Student: The target is a plasmid maintenance system killer protein from Rhodospirillales, possibly just one domain of it, and the binder is a nanobody.

Target sequence: MINTYKNAKTRKVHETGEPKGSKGLDGERAARVLDILDAADGLNALPVLASYRVHKLKGDRDGQWSITVNLPWTVCFMPTDQGWDDVEITDYHKG

Starting nanobody: DVQLQASGGGSVQAGGSLRLSCVASQNISSFIVMGWYRQVPGSQRERVALIGKKMTVYAGSVEGRFTISRDNAKNSIYLQMNNLKPEDSAVYYCRATGSKLYWGQGTQVTVSS

In silico complex, binder last:
């Protein structure tokens, strides 16, 4: 279950399915990913489909995990014993 | 195309109860998540309750008062709303998460003090 969102924009996308100014974001797909994450009980309950590319992050985001929405957009989150913290829709692969 | 029909709204006095129903046009076991959202005029929709395969999630403002349930045989989810408060007044929407994000039509809940 989602404990906290990193920002209000992520929460609003989750609740409405609208991209809320994030250009190129598939807002409906983002809301579906967030529903899946919110209803998941632990990392092993997350989808295994290759298109989601669920994986642990390294470097500046060490300890975070990622689910792909539509490239370059992902959902990043911090797993805890009580659910998911700092849930954020982001393009962290800037380059 | 999936259709969701929400019903069971109405007017009650504070402290009362209502039961919302949402019927899907196809087998709901194929959805990953279903749930209820609500909206008051001038505000964004907010999450009320979600039901997944093994887990339910509630908004803090309704926890202990509302119960979401699922009946796969009737292709339905329900929201039992007890001890209703005026701040629960809203249009309630059913939502299902499958290959797409599906919304039902709203049903009005009005709680008078």
């Amino acid at each position: 279950m989602i404990n906290t969102y990193k920002n209000a924009k992520t929460r609003k996308v989750h609740e409405t399915g609208e991209p809320k100014g994030s250009k190129g974001l598939d807002g409906e797909r983002a809301a579906r990913v967030l529903d899946i994450l919110d209803a998941a009980d632990g990392l092993n309950a997350l989808p295994v489909l290759a298109s989601y590319r669920v994986h642990k992050l390294k470097g500046d985001r060490d300890g975070q995990w990622s689910i792909t929405v539509n490239l370059p957009w992902t959902v990043c989150f911090m797993p805890t014993d009580q659910g998911w913290d700092d849930v954020e829709i982001t393009d962290y692969h800037k380059g | 195309d999936v259709q969701l029909q929400a019903s069971g709204g109405g007017s009650v006095q504070a402290g009362g109860s209502l039961r919302l129903s949402c019927v899907a046009s196809q087998n709901i076991s194929s959805f990953i998540v279903m749930g209820w959202y609500r909206q008051v005029p001038g505000s964004q929709r907010e999450r009320v309750a979600l039901i997944g395969k093994k887990m339910t999630v509630y908004a803090g403002s309704v926890e202990g008062r509302f119960t979401i349930s699922r009946d796969n045989a009737k292709n339905s989810i329900y929201l039992q709303m007890n001890n209703l408060k005026p701040e629960d007044s809203a249009v309630y929407y059913c939502r299902a998460t499958g290959s797409k994000l599906y919304w039902g039509q709203g049903t009005q809940v009005t709680v008078s003090s």

What is the site like?

Tutor: It is mostly helical, with charged side chains beside small hydrophobic patches. Structures and binding effects here are all computed, not measured. Numbering runs sequentially along each chain, not by an antibody scheme.

At the start, the binder's Arg95 and Thr97 in CDR3 and Val33 in CDR1 gather around the target's Asp35. Its Ile32 rests on the target's Ile36, while CDR2 reaches the target's Met1, Asp38, Ala39 and Asp41.

Student: The first trial is V57Y, in CDR2. What happens?

Tutor: Computed binding goes up, making this the best design so far. Tyrosine lies against the target's Met1, as valine does. Elsewhere, the binder's Gln44 and Arg47 gain hydrogen bonds to the target's Lys20 and Glu15, while some packing on Asp41 and Arg32 is lost. The benefit may be partly indirect.

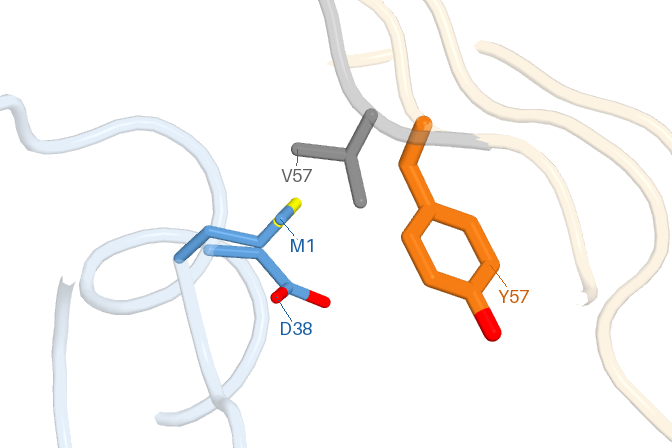
V57Y near the target's Met1 and Asp38, with the old side chain gray, the new one orange and target residues blue. In every panel, a dashed line is a polar contact in that particular model; the text counts only contacts that most of the models share.

Student: With Tyr57 kept, what does G98W do in CDR3?

Tutor: Computed binding stays about level, so it is not adopted. Glycine only grazes the target's Arg32, whereas tryptophan makes a backbone hydrogen bond to it. The large ring itself finds no evident partner.

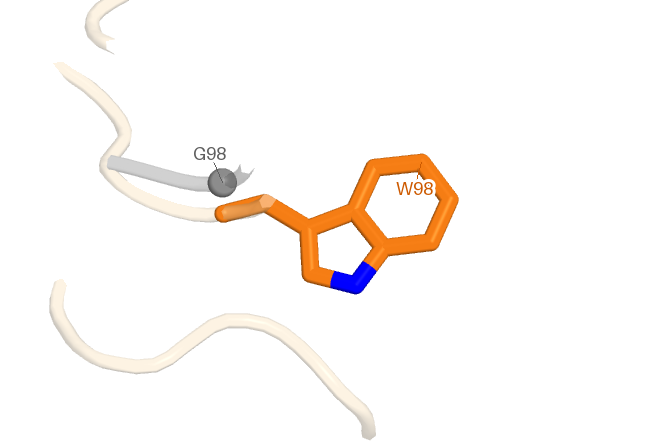
G98W, with no target residue close enough to draw.

Student: And T97V, next door?

Tutor: Computed binding goes down sharply, and no reliable pose emerges. Threonine packs against the target's Arg32 and Asp35 and hydrogen-bonds to Asp35. Valine has nearly the same shape but no hydroxyl, which suggests that bond matters.

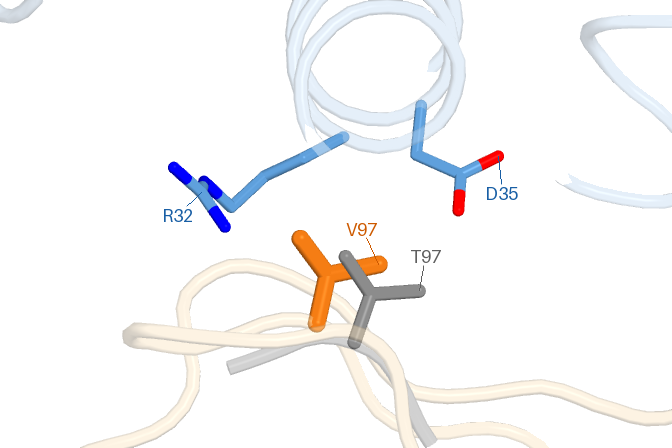
T97V with the target's Arg32 and Asp35.

Student: What about L101I, also in CDR3?

Tutor: Down goes computed binding. Leucine touches the target's Glu28 and Ala31, but isoleucine keeps only Ala31, and the binder's Arg47 loses its backbone hydrogen bond to Glu15. Branching nearer the backbone probably fits this spot less well.

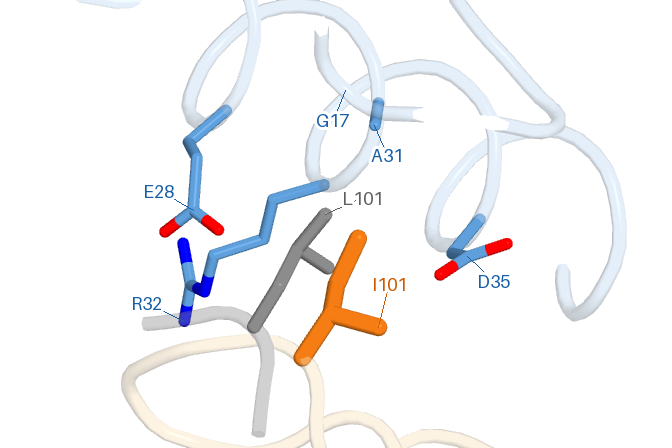
L101I with the target's Glu28, Ala31 and Arg32.

Student: How does M55K fare in CDR2?

Tutor: Computed binding goes down. Lysine trades methionine's packing on the target's Ala39 for a salt bridge with Asp41, while the binder's Arg47 and Arg95 lose hydrogen bonds to Glu15. The new charge pair apparently cannot repay those losses.

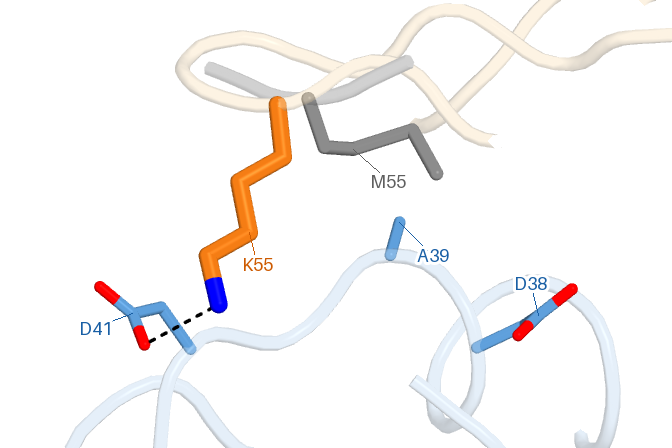
M55K with the target's Asp38, Ala39 and Asp41.

Student: Suppose the replacement is T97D?

Tutor: Computed binding goes far down, with no trustworthy pose. Aspartate would put a negative charge where threonine hydrogen-bonds to the target's Asp35, so repulsion is likely. Like valine, it lacks the hydroxyl.

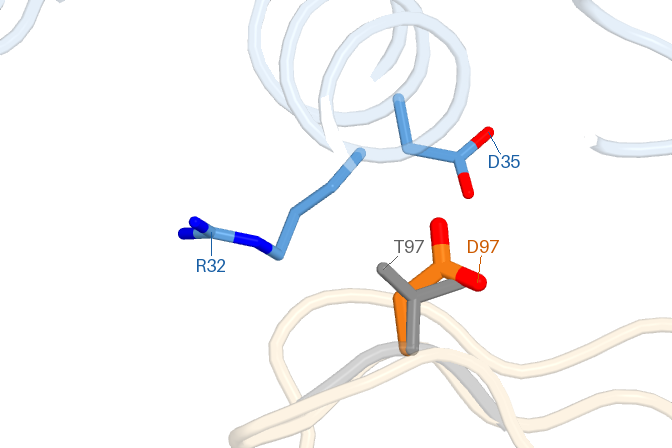
T97D laid onto the earlier pose, with the target's Arg32 and Asp35.

Student: And L101S?

Tutor: It sends computed binding steeply down and leaves the binder's placement uncertain. Small, polar serine probably cannot cover the target's Glu28 and Ala31 as leucine does.

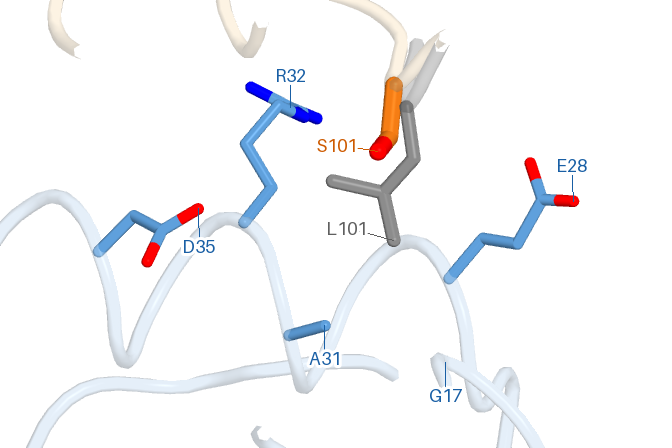
L101S laid onto the earlier pose, with the target's Glu28, Ala31 and Arg32.

Student: What if R95S, T97S, G98Q and L101I come together in CDR3?

Tutor: Computed binding goes down, and the pose changes. The binder's Arg95 bridges to the target's Asp35 and hydrogen-bonds to the backbone of His14 and Glu15, but Ser95 holds no stable contact. Ser97 moves to the target's Ile36, Gln98 brushes Pro47 and Tyr52, and Ile101 sits on Arg32 and Ile36. No single replacement can be blamed.

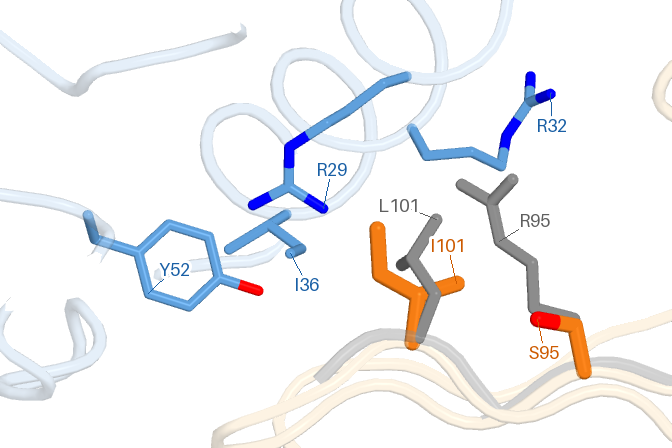
L101I and R95S, with the old binder laid onto the new pose, near the target's Arg32, Ile36 and Tyr52.

Student: What does V33H do in CDR1?

Tutor: Computed binding goes down a long way, without a dependable pose. Valine sits against the target's Asp35, and the larger histidine ring may crowd that spot.

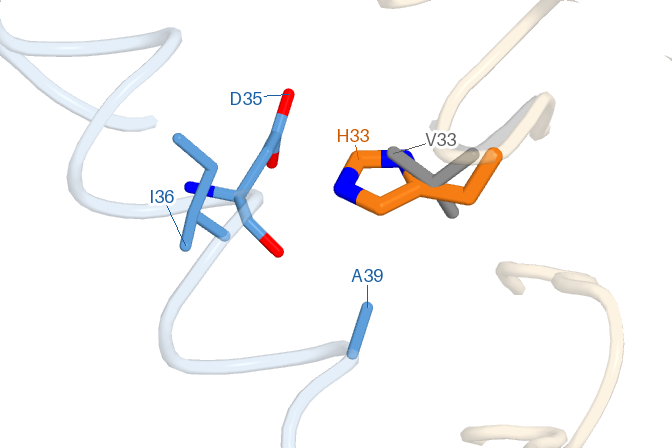
V33H laid onto the earlier pose, with the target's Asp35, Ile36 and Ala39.

Student: How about V33R in CDR1, with R95K, K100R and L101I in CDR3?

Tutor: Again computed binding goes far down, and no pose is convincing. The binder's Lys100 has no lasting contact to lose, but Val33 and Arg95 both meet the target's Asp35, and L101I is unfavorable alone. Lysine keeps arginine's charge but has fewer hydrogen-bond donors, which may contribute.

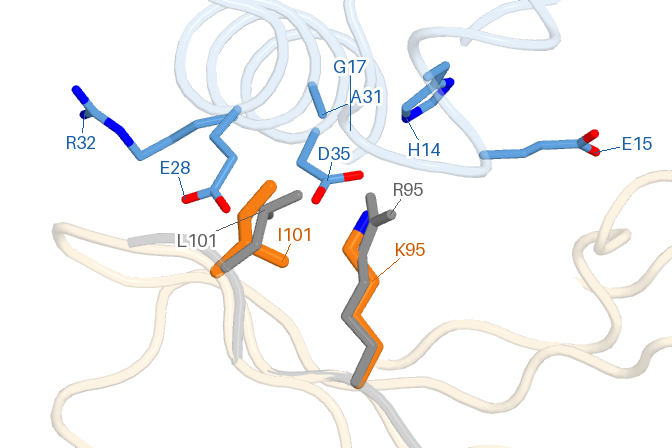
R95K and L101I laid onto the earlier pose, with the target's His14, Glu15, Ala31 and Asp35.

Student: And I32Q, L50F, R95K and S99A, across all the CDRs?

Tutor: There is a large step down in computed binding, with the pose unresolved. The binder's Leu50 and Ser99 only skim the target. Losing Ile32's hydrophobic contact with the target's Ile36, or Arg95's polar network, could matter, as could phenylalanine's bulk, but this trial cannot separate them.

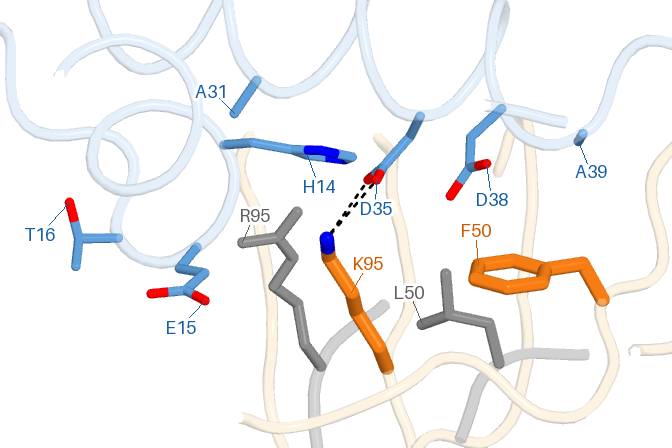
R95K and L50F with the target's His14, Glu15, Asp35 and Asp38.

Student: What comes of M55E?

Tutor: Computed binding goes down heavily, and no credible pose remains. Methionine rests on the target's Ala39, near Asp38 and Asp41. Glutamate would replace that nonpolar contact with a charge those acids probably repel.

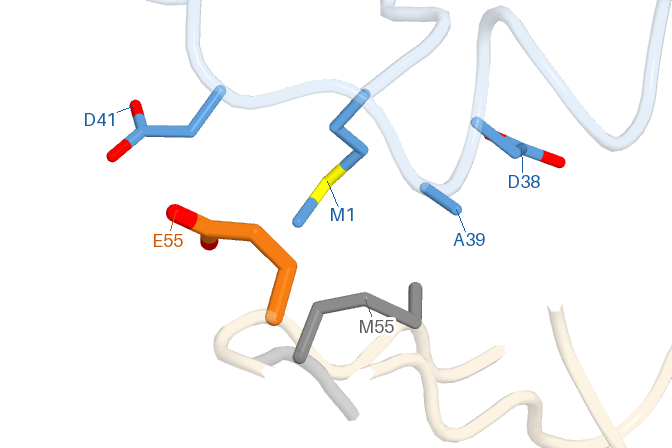
M55E with the target's Asp38, Ala39 and Asp41.

Student: And L50T, in CDR2?

Tutor: Computed binding goes up strongly, so Thr50 joins Tyr57 in the best design so far. Both leucine and threonine only brush the target's Asp38, and the binder's Met55 actually loses its packing on Ala39. The contacts do not explain this gain.

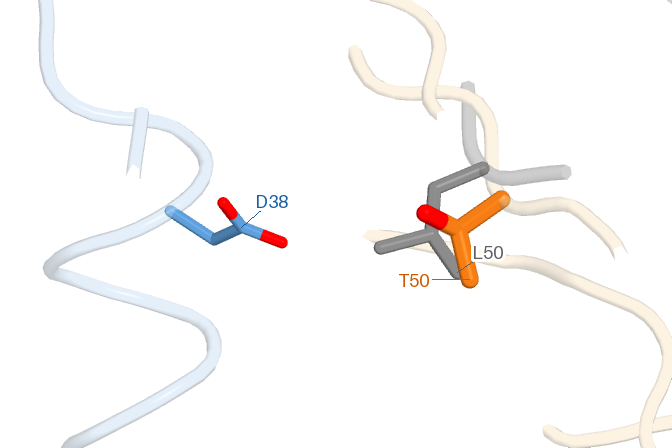
L50T with the target's Asp38.

Student: From that design, what does M55V do?

Tutor: It takes computed binding down. Methionine now lightly touches the target's Asp38 and Ala39, whereas valine meets Met1 instead. Being hydrophobic seems insufficient here, and reaching Ala39 may count too.

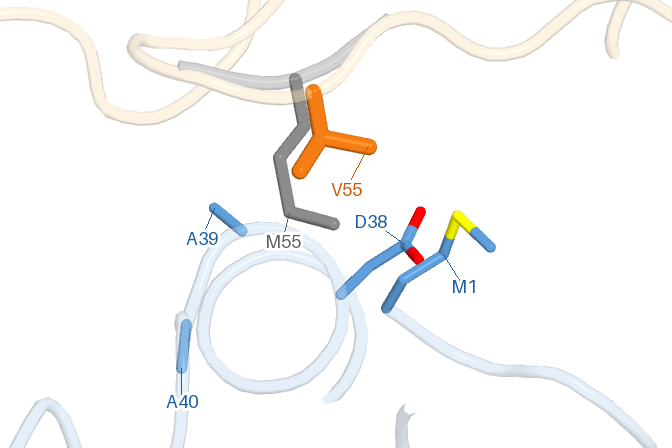
M55V with the target's Met1, Asp38 and Ala39.

Student: What about R95S alone?

Tutor: Computed binding goes down sharply, and the binder settles differently. Short, neutral serine keeps neither the salt bridge to the target's Asp35 nor the hydrogen bonds to His14 and Glu15. This isolates Arg95, which appears to anchor the pose.

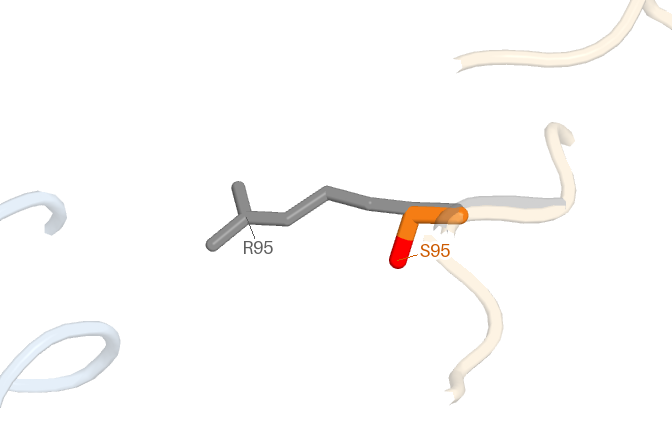
R95S, with the old binder laid onto the new pose and no target residue close enough to draw.

Student: And V33S, R95W, S99G and L101F together?

Tutor: Computed binding ends up far down, with no reliable placement. Tryptophan cannot form arginine's salt bridge to the target's Asp35. Valine's packing on Asp35 and leucine's on Ala31 and Arg32 are also at stake, so the causes stay entangled.

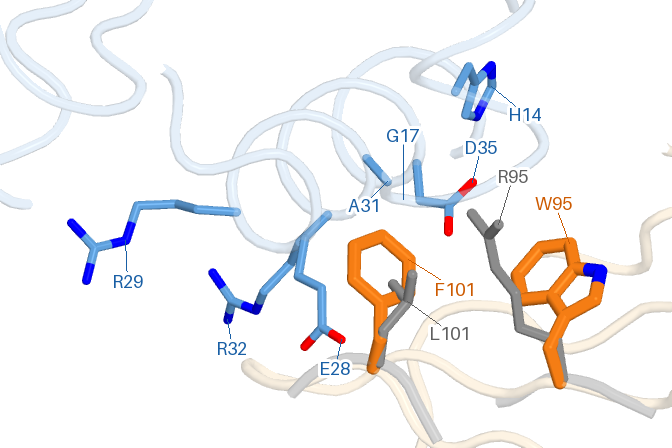
L101F and R95W laid onto the earlier pose, with the target's His14, Ala31, Arg32 and Asp35.

Student: What does G98W do with Thr50 present?

Tutor: Computed binding holds roughly steady, and the best design so far stands. Glycine already makes the backbone hydrogen bond to the target's Arg32 here, and tryptophan simply keeps it.

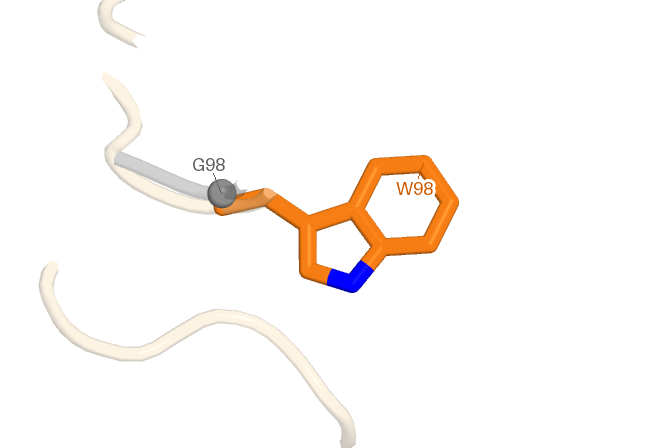
G98W in the Thr50 design, with no target residue close enough to draw.

Student: What about M55Y and Y57K in CDR2, with G98W and S99A in CDR3?

Tutor: Computed binding goes up, and all are kept. Tyr55 packs on the target's Asp38 and Ala39, which methionine only grazes. Tyr57 has no stable contact by now, but Lys57 lies against the target's Met1, hydrogen-bonds to the backbone of Ile2 and forms a salt bridge with Asp38, which the binder's Arg47 gives up. Trp98 retains its backbone hydrogen bond to the target's Arg32, and Ala99 adds one. G98W alone changes little, so the others probably contribute, though none is isolated.

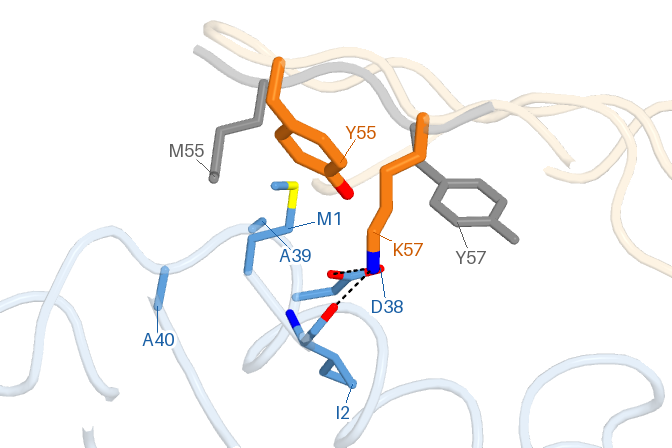
M55Y and Y57K with the target's Met1, Ile2, Asp38 and Ala39.

Student: Which design is best overall?

Tutor: That one, carrying L50T, M55Y, Y57K, G98W and S99A. Its computed binding is far above the start's, and its interface is predicted with confidence.

Final nanobody: DVQLQASGGGSVQAGGSLRLSCVASQNISSFIVMGWYRQVPGSQRERVATIGKKYTKYAGSVEGRFTISRDNAKNSIYLQMNNLKPEDSAVYYCRATWAKLYWGQGTQVTVSS

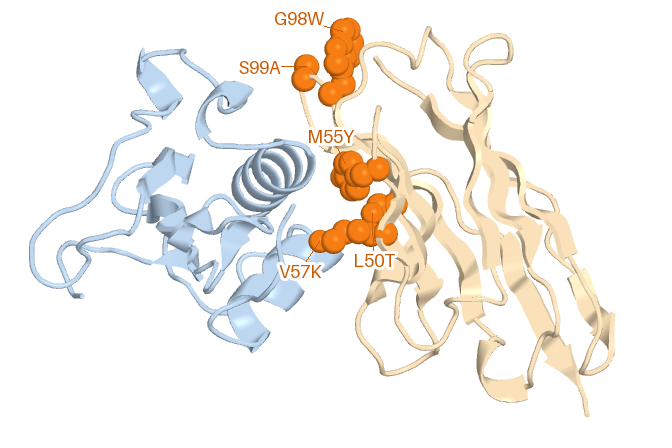
The whole final complex, with the target pale blue, the binder pale orange and side chains that differ from the start as orange spheres.

Student: So what does this target want from a binder?

Tutor: The predictions favor a close fit around the target's Asp35: the binder's Arg95 for charge and hydrogen bonds, Thr97 for its hydroxyl, and compact Val33 for packing. Leucine suits binder position 101, against the target's Glu28 and Ala31, and Ile32 covers the target's Ile36. The framework adds contacts around the target's Glu15, Thr16 and Lys20.

In CDR2, they favor threonine over leucine at 50 and, as part of a combination, tyrosine at 55 over the target's Ala39 and lysine at 57 toward its Asp38. Binder position 98 accepts either glycine or tryptophan.

They argue against acids at binder positions 55 and 97, lysine or valine at 55, histidine at 33, isoleucine or serine at 101, and giving up Arg95 or the hydroxyl of Thr97.